Antibody variants against a molybdopterin synthase sulfur carrier subunit

This site asked an antibody to cover hydrophobic side chains lying among charged residues and exposed backbone groups, which need new partners once water is displaced. The target was the molybdopterin synthase sulfur carrier subunit from Planctomycetia, and the binder was an antibody Fv.

Target sequence: MTLTVLLFARAKELVQRDAVSVILPPSATVGDLRSRLAAEFPQLSSLLGVCVIAVNHDFADDSRGLLPSDEIAVIPPVSGG

Starting design: VH: QVQLQESGPGLVKPSETLSLTCTVSGFISFYDIFHWVRQAPGKGLEWLGVIEVDGDTDYNTPFTSRLTISVDTSKNQFSLKLSSVTAADTAVYYCARTRVVSLSHWGQGTLVTVSS VL: EIVLTQSPDFQSVTPKEKVTITCRASQSVEIFLHWYQQKPDQSPKLLIKHATTLASGIPSRFSGSGSGTDFTLTINSLEAEDAATYYCQQSYGTVSTFGQGTKLEIK

A model of the two together, with the target as the first chain:
């Protein structure tokens, strides 16, 4: 299953891309995606622990199952001023 | 559901600054990304730049010295300013939105003519 | 800069025929290649995202294929309403580009 993941803010800066694609088994979860992104993009690994992952415009916890058609975004925390 | 509408002057004099506003109706999410694209008469699409809701921008290389894109989330608006315009900047200017790096929602476009 | 070159620039086509438009990238864009349709005096409309995925509301006669540097838009049975200009767009990095366009006319 190929998933497309939109990158924002610091995540976009660290990878220098607006989005990436990753391959995961069918029935993979947001938690599996978080781990796969950390493995494939080591520069993101510490940041991913504090990011919220959105699926189809809703914030999702790590147990959320993923589908190939899902719109996925990695949203780092907004730091205060 | 989300609608985009460009507004601004249709005529701008050479050497002045072209200024456009895109008004977004409907809900804006933190992960919405807004683009400006233009099309000179009879020509193809030219990507100008992008802004995220937090104000982070990326500009096409030829425009980095003249282009400013900004956002005002309290008004659901984002703006384009292009300085030192010439006749080559005459085009229909589109604002557009993406959620997965493809431009899924476009405004109707506004023609800006640069002429003395 | 990633340059996208479309082929052909122009094609005169007959209804119900299969039409193929190509887009070649100067370097790999993986799957981050999108196709748009633009009719005269209208805004562009998204057809295909991520090389192969049909956008919402787009008829199934449209399809996309390819990855990396070589991409194809196919219209399996052309309809008169498909007369338009078609553009590819890459979104691989933080700076995007469009192809020069392919105009389809009905014979």
């Amino acid at each position: 299953m190929t998933l497309t993941v939109l990158l924002f803010a610091r995540a976009k800066e660290l990878v220098q891309r607006d989005a990436v694609s990753v391959i995961l088994p069918p029935s993979a979860t947001v938690g599996d995606l978080r781990s796969r992104l950390a493995a494939e993009f080591p520069q993101l690994s510490s940041l991913l622990g504090v990011c919220v992952i959105a699926v189809n415009h809703d914030f999702a916890d790590d147990s959320r199952g993923l589908l190939p058609s899902d719109e996925i975004a990695v949203i780092p925390p907004v730091s205060g001023g | 559901q989300v609608q985009l509408q460009e507004s601004g002057p249709g005529l701008v004099k050479p050497s002045e600054t072209l200024s456009l506003t895109c008004t977004v109706s409907g809900f804006i999410s933190f992960y919405d990304i807004f683009h400006w694209v233009r099309q000179a008469p009879g020509k193809g699409l030219e990507w100008l730049g992008v802004i995220e809701v937090d104000g982070d921008t990326d500009y096409n290389t030829p425009f980095t010295s003249r282009l400013t894109i900004s956002v005002d989330t309290s008004k659901n608006q984002f703006s384009l300013k292009l300085s030192s315009v010439t006749a080559a900047d005459t085009a229909v200017y589109y604002c557009a939105r993406t959620r997965v790096v493809s431009l899924s929602h476009w405004g109707q476009g506004t023609l800006v003519t640069v002429s003395s | 800069e990633i340059v996208l070159t479309q082929s052909p620039d122009f094609q005169s086509v007959t209804p119900k025929e299969k039409v193929t438009i190509t887009c070649r990238a100067s370097q790999s864009v993986e799957i981050f290649l999108h196709w748009y349709q633009q009719k005269p005096d209208q805004s562009p409309k998204l057809l295909i995202k991520h090389a192969t995925t049909l956008a919402s509301g787009i008829p199934s006669r449209f399809s996309g294929s390819g990855s990396g540097t070589d991409f194809t838009l196919t219209i399996n049975s052309l309809e008169a309403e498909d007369a338009a200009t078609y553009y590819c767009q890459q979104s691989y990095g933080t700076v995007s580009t469009f192809g020069q366009g392919t105009k389809l006319e009905i014979k």

All structures and effects on binding described here came from computation, not experiment. Residues are numbered sequentially along each chain, without an antibody numbering scheme. Each trial was built on, and compared with, the best design so far, called the incumbent.

Trial 1. With the heavy-chain swap V100S, the modelled interface improved, and the variant became the incumbent. In CDR-H3, valine had rested against target E71, whereas serine only grazed target L6, perhaps leaving the carboxylate better solvated. Elsewhere, light-chain Y92 and G93 gained hydrogen bonds to target R17 and D18 respectively, while heavy-chain Y31 lost a hydrogen bond to target H57.

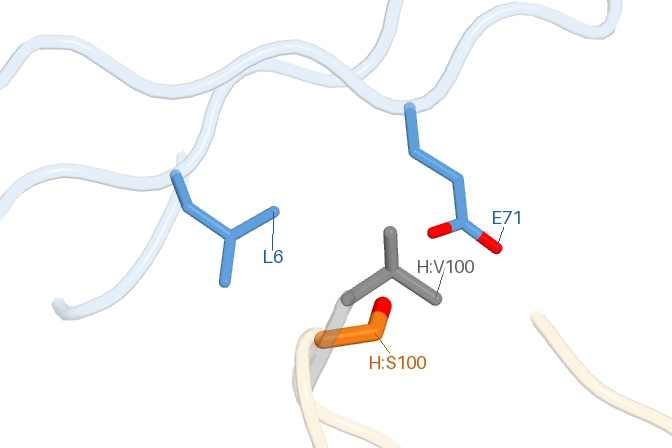
Heavy-chain V100S beside target L6 and E71, with the old side chain gray, the new one orange and target residues blue. The close-ups each come from a single predicted structure, whose polar contacts are dashed; the text follows the consensus of the predictions, so the two can differ.

Trial 2. Light-chain F32K was predicted to destabilize the complex severely. The CDR-L1 phenylalanine had covered target strand residues T4, A19, V20 and S21. The lysine variant could not be placed reliably, but a flexible, charged side chain was plausibly a poor substitute for a flat ring on this uncharged patch.

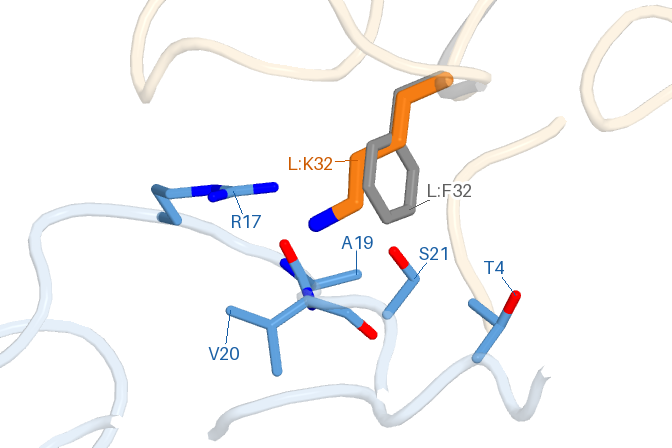
Light-chain F32K, laid onto the incumbent's pose, with target T4, R17, A19, V20 and S21.

Trial 3. Heavy-chain E52L made the modelled interaction weaker. The CDR-H2 glutamate had touched target F8, hydrogen-bonded to the backbone of A9 and formed a salt bridge with the target's helical K12. Leucine kept only the F8 contact, suggesting that this position needed to engage the polar surroundings as well.

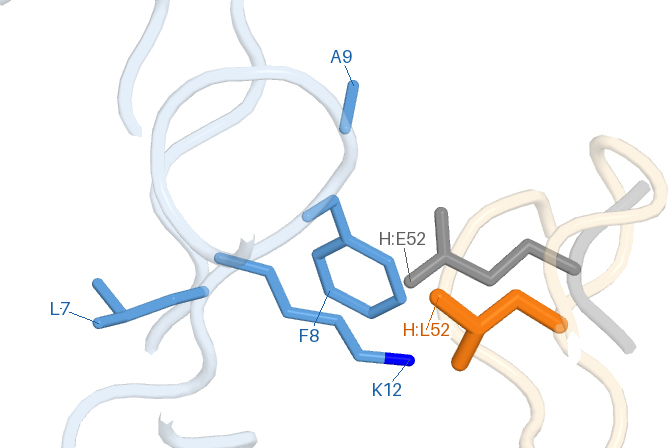
Heavy-chain E52L with target L7, F8, A9 and K12.

Trial 4. The light-chain F32Y variant was predicted to bind far more weakly. It merely added a hydroxyl to the ring covering target T4, A19, V20 and S21, yet no dependable binding geometry emerged. The patch may have offered neither room nor a partner for that polar group.

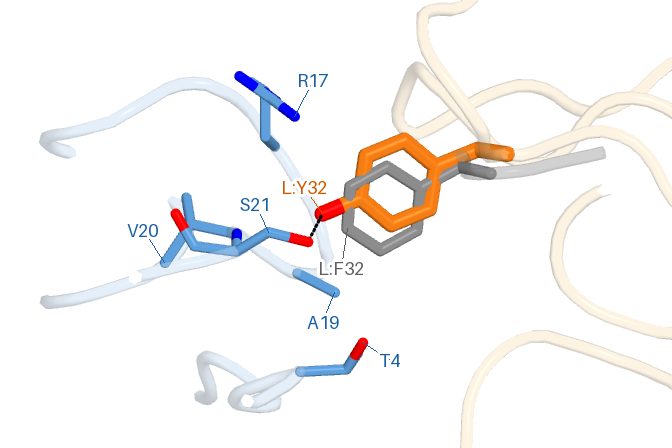
Light-chain F32Y with target T4, R17, A19, V20 and S21.

Trial 5. Light-chain E30D and T94N came together, and the modelled interface deteriorated. The shorter acid traded a salt bridge with target R17 for a hydrogen bond to S21, while asparagine gave up threonine's contacts with target K12, Q16 and R17. Heavy-chain D58 also lost its salt bridge to target K12. New hydrogen bonds elsewhere evidently did not compensate, and neither swap could be blamed alone.

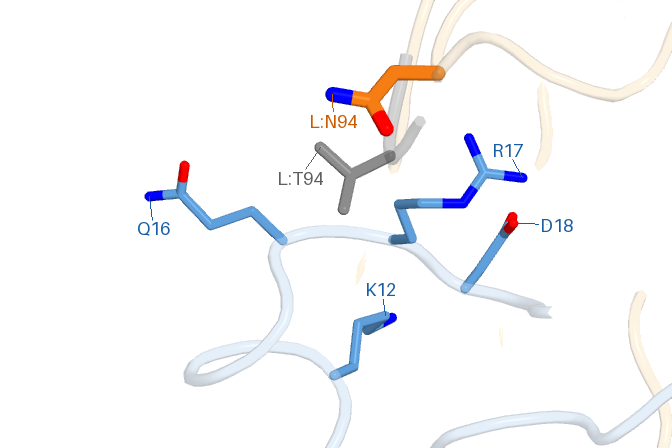
Light-chain T94N with target K12, Q16, R17 and D18.

Trial 6. Heavy-chain R99Y was predicted to be harmful. Tyrosine kept this CDR-H3 position against target H57 and also reached E71, which gained a salt bridge from light-chain K49. However, heavy-chain E52 and light-chain G93 lost their hydrogen bonds to the target backbone, so the local gain may have unsettled the wider fit.

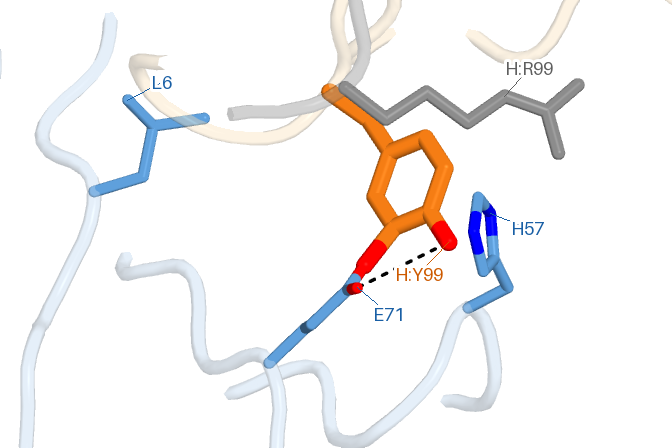
Heavy-chain R99Y with target L6, H57 and E71.

Trial 7. After heavy-chain S100I, the modelled interaction got weaker. Where serine had scarcely met the target, isoleucine pressed against its T4 and E71. Taken with the earlier valine, this suggested that hydrocarbon beside the E71 carboxylate cost more than the extra packing returned.

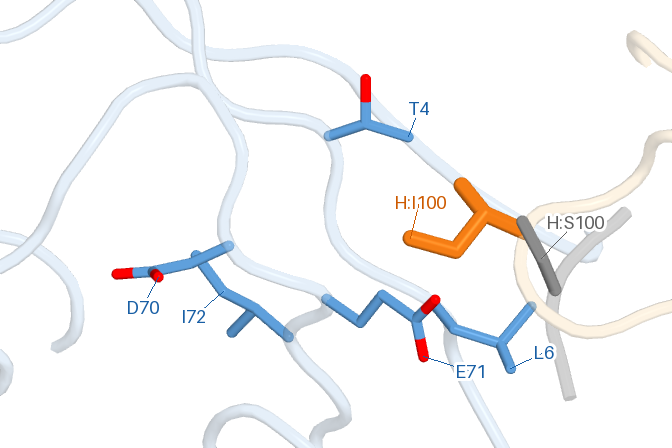
Heavy-chain S100I with target T4, L6, D70, E71 and I72.

Trial 8. Light-chain Y92E and T94N, both in CDR-L3, were together predicted to be very harmful. Tyrosine had lain against target R17 and hydrogen-bonded to it, while threonine had touched target K12, Q16 and R17. Although glutamate can pair with arginine, the variant had no trustworthy pose to show such a pairing, and the swaps' separate effects remained unresolved.

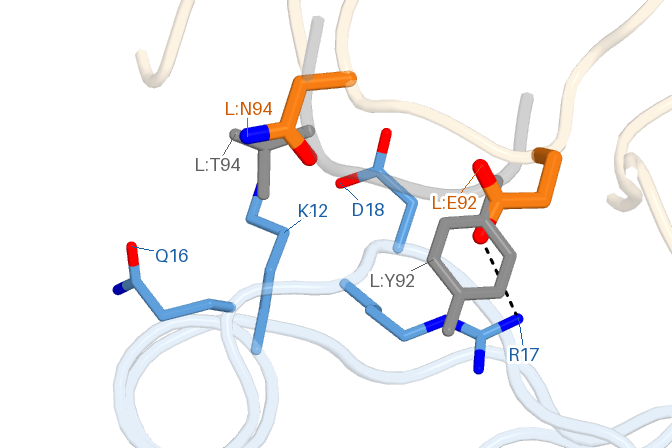
Light-chain Y92E and T94N with target K12, Q16, R17 and D18.

Trial 9. Heavy-chain I33R was predicted to stabilize the complex greatly and was carried forward. In CDR-H1, isoleucine had touched only target F8. Arginine kept that contact, reached target D18 and hydrogen-bonded to the backbone of L7 and D18, probably because its long stem could lie along the ring while delivering donors to carbonyls. Nearby, heavy-chain S29 gained a hydrogen bond to target H57, although heavy-chain E52 lost its bond to target A9.

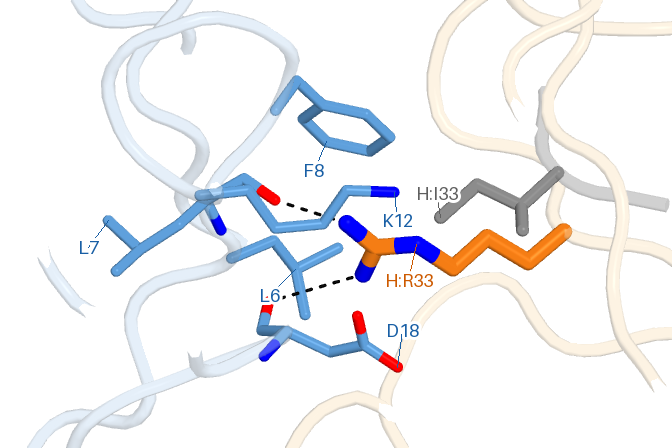
Heavy-chain I33R with target L6, L7, F8, K12 and D18.

Trial 10. Heavy-chain E52Y was predicted to be harmless but no advance, so glutamate stayed. Tyrosine kept the contact with target F8 and replaced the K12 salt bridge with packing against that lysine, something leucine had not done. This may have offset the losses, which included the hydrogen bonds from heavy-chain R33 to the target backbone.

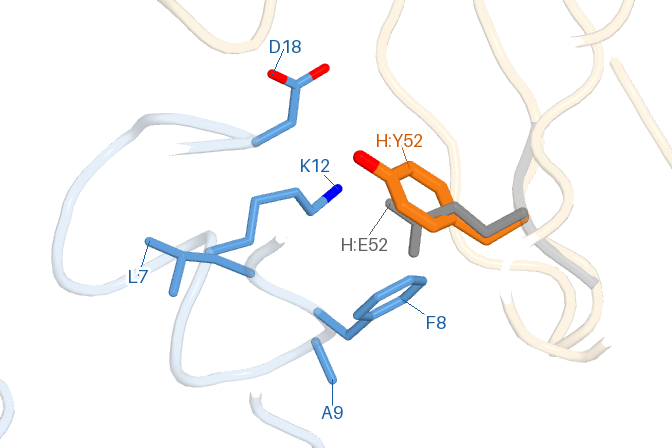
Heavy-chain E52Y with target L7, F8, A9, K12 and D18.

Trial 11. Heavy-chain Y31L left the modelled interaction about as strong as before and was not kept. The CDR-H1 tyrosine had hydrogen-bonded to the target backbone at A54, N56, H57 and E71. Leucine instead nestled among target F8, H57, A73 and I75, apparently recovering through packing what it surrendered in polar contacts.

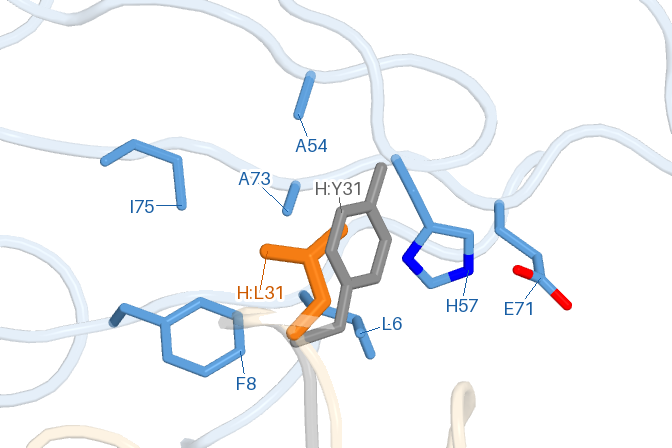
Heavy-chain Y31L with target F8, A54, H57, E71, A73 and I75.

Trial 12. With heavy-chain R33K, the antibody was predicted to bind more weakly. Lysine retained the hydrogen bond to the backbone of target L7, but exchanged the D18 backbone bond for a salt bridge and sat near the positive target K12. Heavy-chain S29 also lost its bond to target H57. Charge alone seemed insufficient without arginine's broad, planar array of donors.

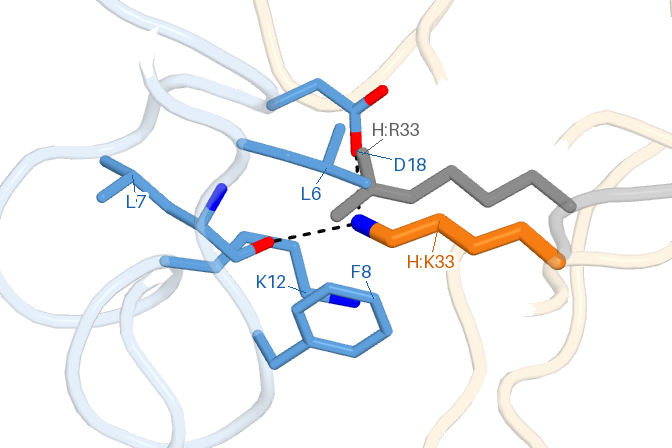
Heavy-chain R33K with target L6, L7, F8, K12 and D18.

Trial 13. Heavy-chain F30Y made no appreciable difference to predicted binding, and the incumbent stood. Phenylalanine had contacted target A54, F59 and I75, whereas tyrosine lay against F8 and I75. The alternative hydrophobic contacts seemed to serve about equally, even though heavy-chain S29 lost its hydrogen bond to target H57.

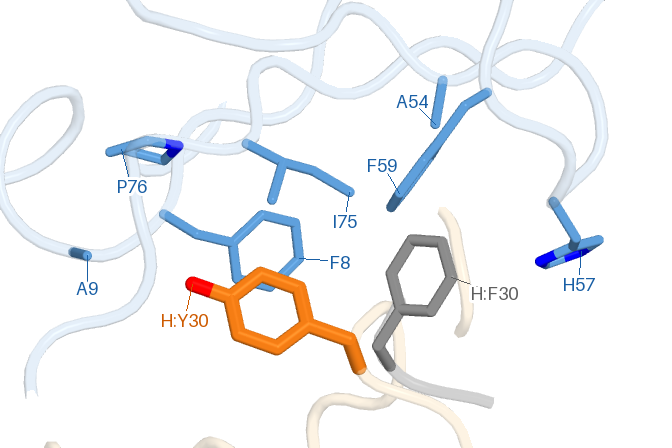
Heavy-chain F30Y with target F8, A54, H57, F59 and I75.

Trial 14. Pairing heavy-chain R99Y with S100L was predicted to destabilize the complex. Tyrosine hydrogen-bonded to target H57, where arginine had simply rested, and leucine made fuller contact with target L6 than serine had. Both newcomers also leaned on target E71. The result fitted a penalty for crowding that acid, without showing which swap mattered more.

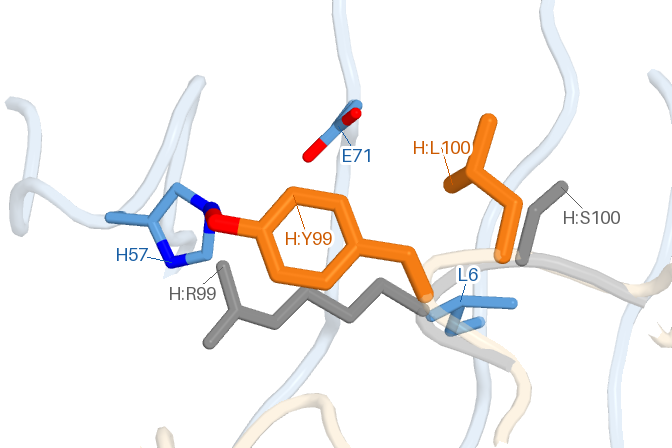
Heavy-chain R99Y and S100L with target L6, H57 and E71.

Trial 15. Heavy-chain Y31T and light-chain I31T were jointly predicted to be helpful, and both entered the incumbent. The heavy-chain threonine gave up tyrosine's bonds to the target backbone, but touched target F8 and hydrogen-bonded to H57, which heavy-chain F30 now contacted too. The light-chain threonine only brushed target S21, much as isoleucine had brushed T2 and S21. The contacts changed more on the heavy chain, but neither swap was tested alone.

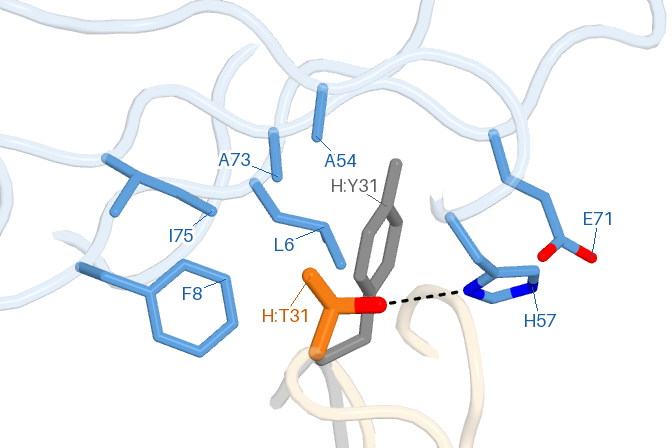
Heavy-chain Y31T with target L6, F8, A54, H57, E71 and A73.

Trial 16. When heavy-chain F30W was combined with light-chain T94Q, the modelled interface deteriorated. Tryptophan kept target A54, F59 and I75 but lost H57, while glutamine touched the same target residues as threonine. Hydrogen bonds from heavy-chain T31 to target H57 and from light-chain G93 to target D18 disappeared, so either larger side chain may have displaced its neighbour.

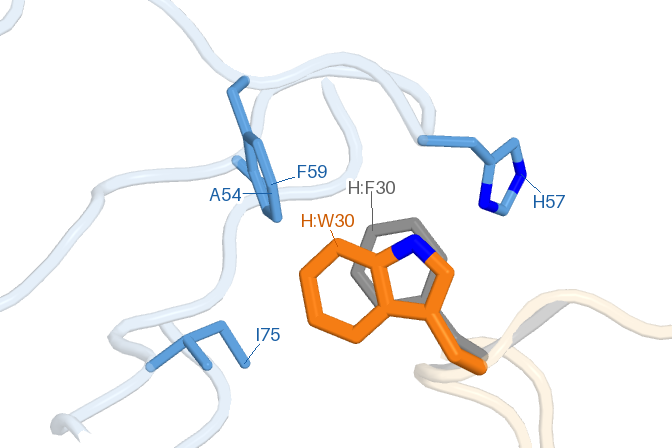
Heavy-chain F30W with target A54, H57, F59 and I75.

Trial 17. Heavy-chain R33Y made the modelled interaction much weaker. Like arginine, tyrosine touched target F8 and D18 and hydrogen-bonded to the L7 and D18 backbone, so these contacts did not explain so large a fall. Removing a positive charge near target D18 may have contributed, as may the loss of the backbone hydrogen bond between that residue and light-chain G93.

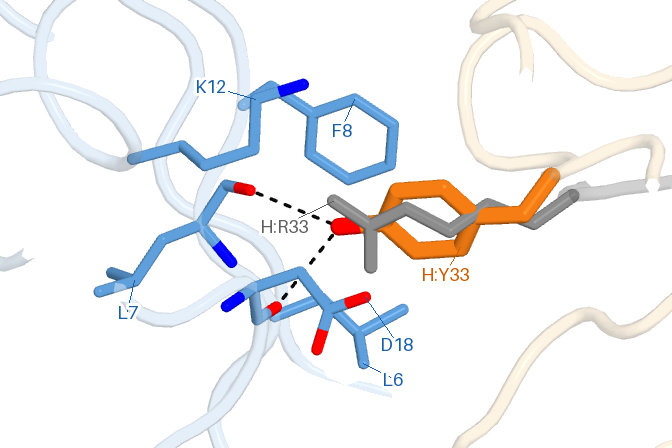
Heavy-chain R33Y with target L6, L7, F8, K12 and D18.

Trial 18. The variant carrying heavy-chain T31L and E52F was predicted to bind more weakly. Leucine touched target H57 without threonine's hydrogen bond, and phenylalanine touched target K12 without glutamate's salt bridge. Heavy-chain R33 also lost its bonds to the target backbone. The combined loss of polar contacts was a plausible cause, though it could not be divided between the swaps.

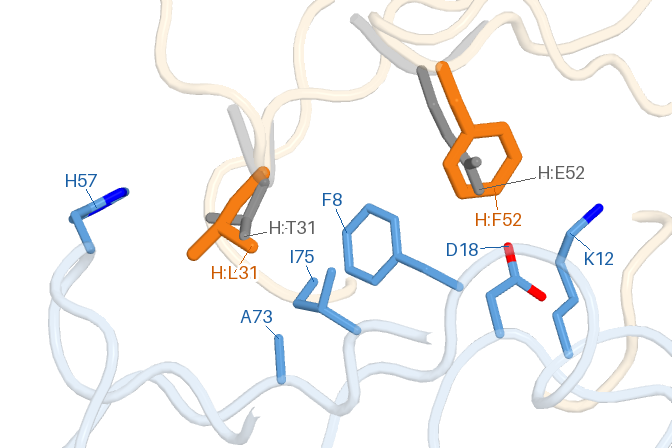
Heavy-chain T31L and E52F with target F8, K12, D18, H57, A73 and I75.

The best design overall came from trial 15 and carried heavy-chain Y31T, I33R and V100S with light-chain I31T. Its interface was modelled with confidence, and it was predicted to bind far more tightly than the start.

Final design: VH: QVQLQESGPGLVKPSETLSLTCTVSGFISFTDRFHWVRQAPGKGLEWLGVIEVDGDTDYNTPFTSRLTISVDTSKNQFSLKLSSVTAADTAVYYCARTRSVSLSHWGQGTLVTVSS VL: EIVLTQSPDFQSVTPKEKVTITCRASQSVETFLHWYQQKPDQSPKLLIKHATTLASGIPSRFSGSGSGTDFTLTINSLEAEDAATYYCQQSYGTVSTFGQGTKLEIK

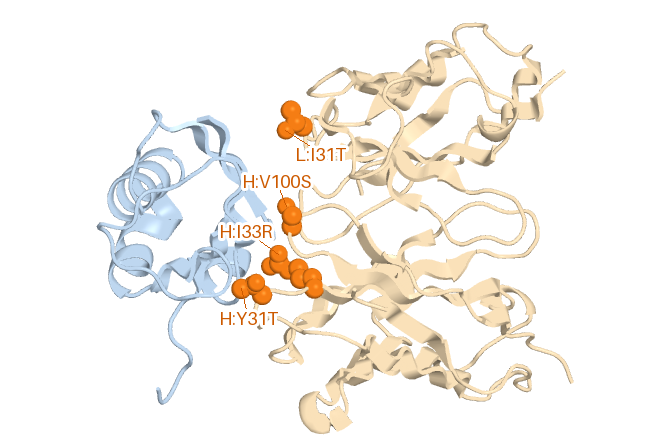
The whole final complex, with the target pale blue, the binder pale orange and side chains that differ from the start as orange spheres.

On the heavy chain, the predictions most clearly favored arginine at 33, lying along target F8 and reaching the backbone of L7 and D18. Isoleucine, lysine and tyrosine all fell short there. Heavy-chain 30 suited phenylalanine or tyrosine against target I75, and heavy-chain T31 offered a hydroxyl to target H57, though its advantage appeared only alongside light-chain T31. Acids at heavy-chain 52, 56 and 58 paired with target K12, with tyrosine an acceptable alternative at 52.

On the light chain, the predictions favored phenylalanine at 32 over the target strand from A19 to S21. They also favored keeping light-chain E30, Y92 and T94 around target R17, although that evidence came from paired swaps.

The changes to avoid, by these predictions, were a charge or hydroxyl at light-chain 32, leucine at heavy-chain 52, and tyrosine at heavy-chain 99 or branched hydrocarbon at heavy-chain 100. Beside target E71, a small polar serine that made almost no contact was favored over side chains that filled the space.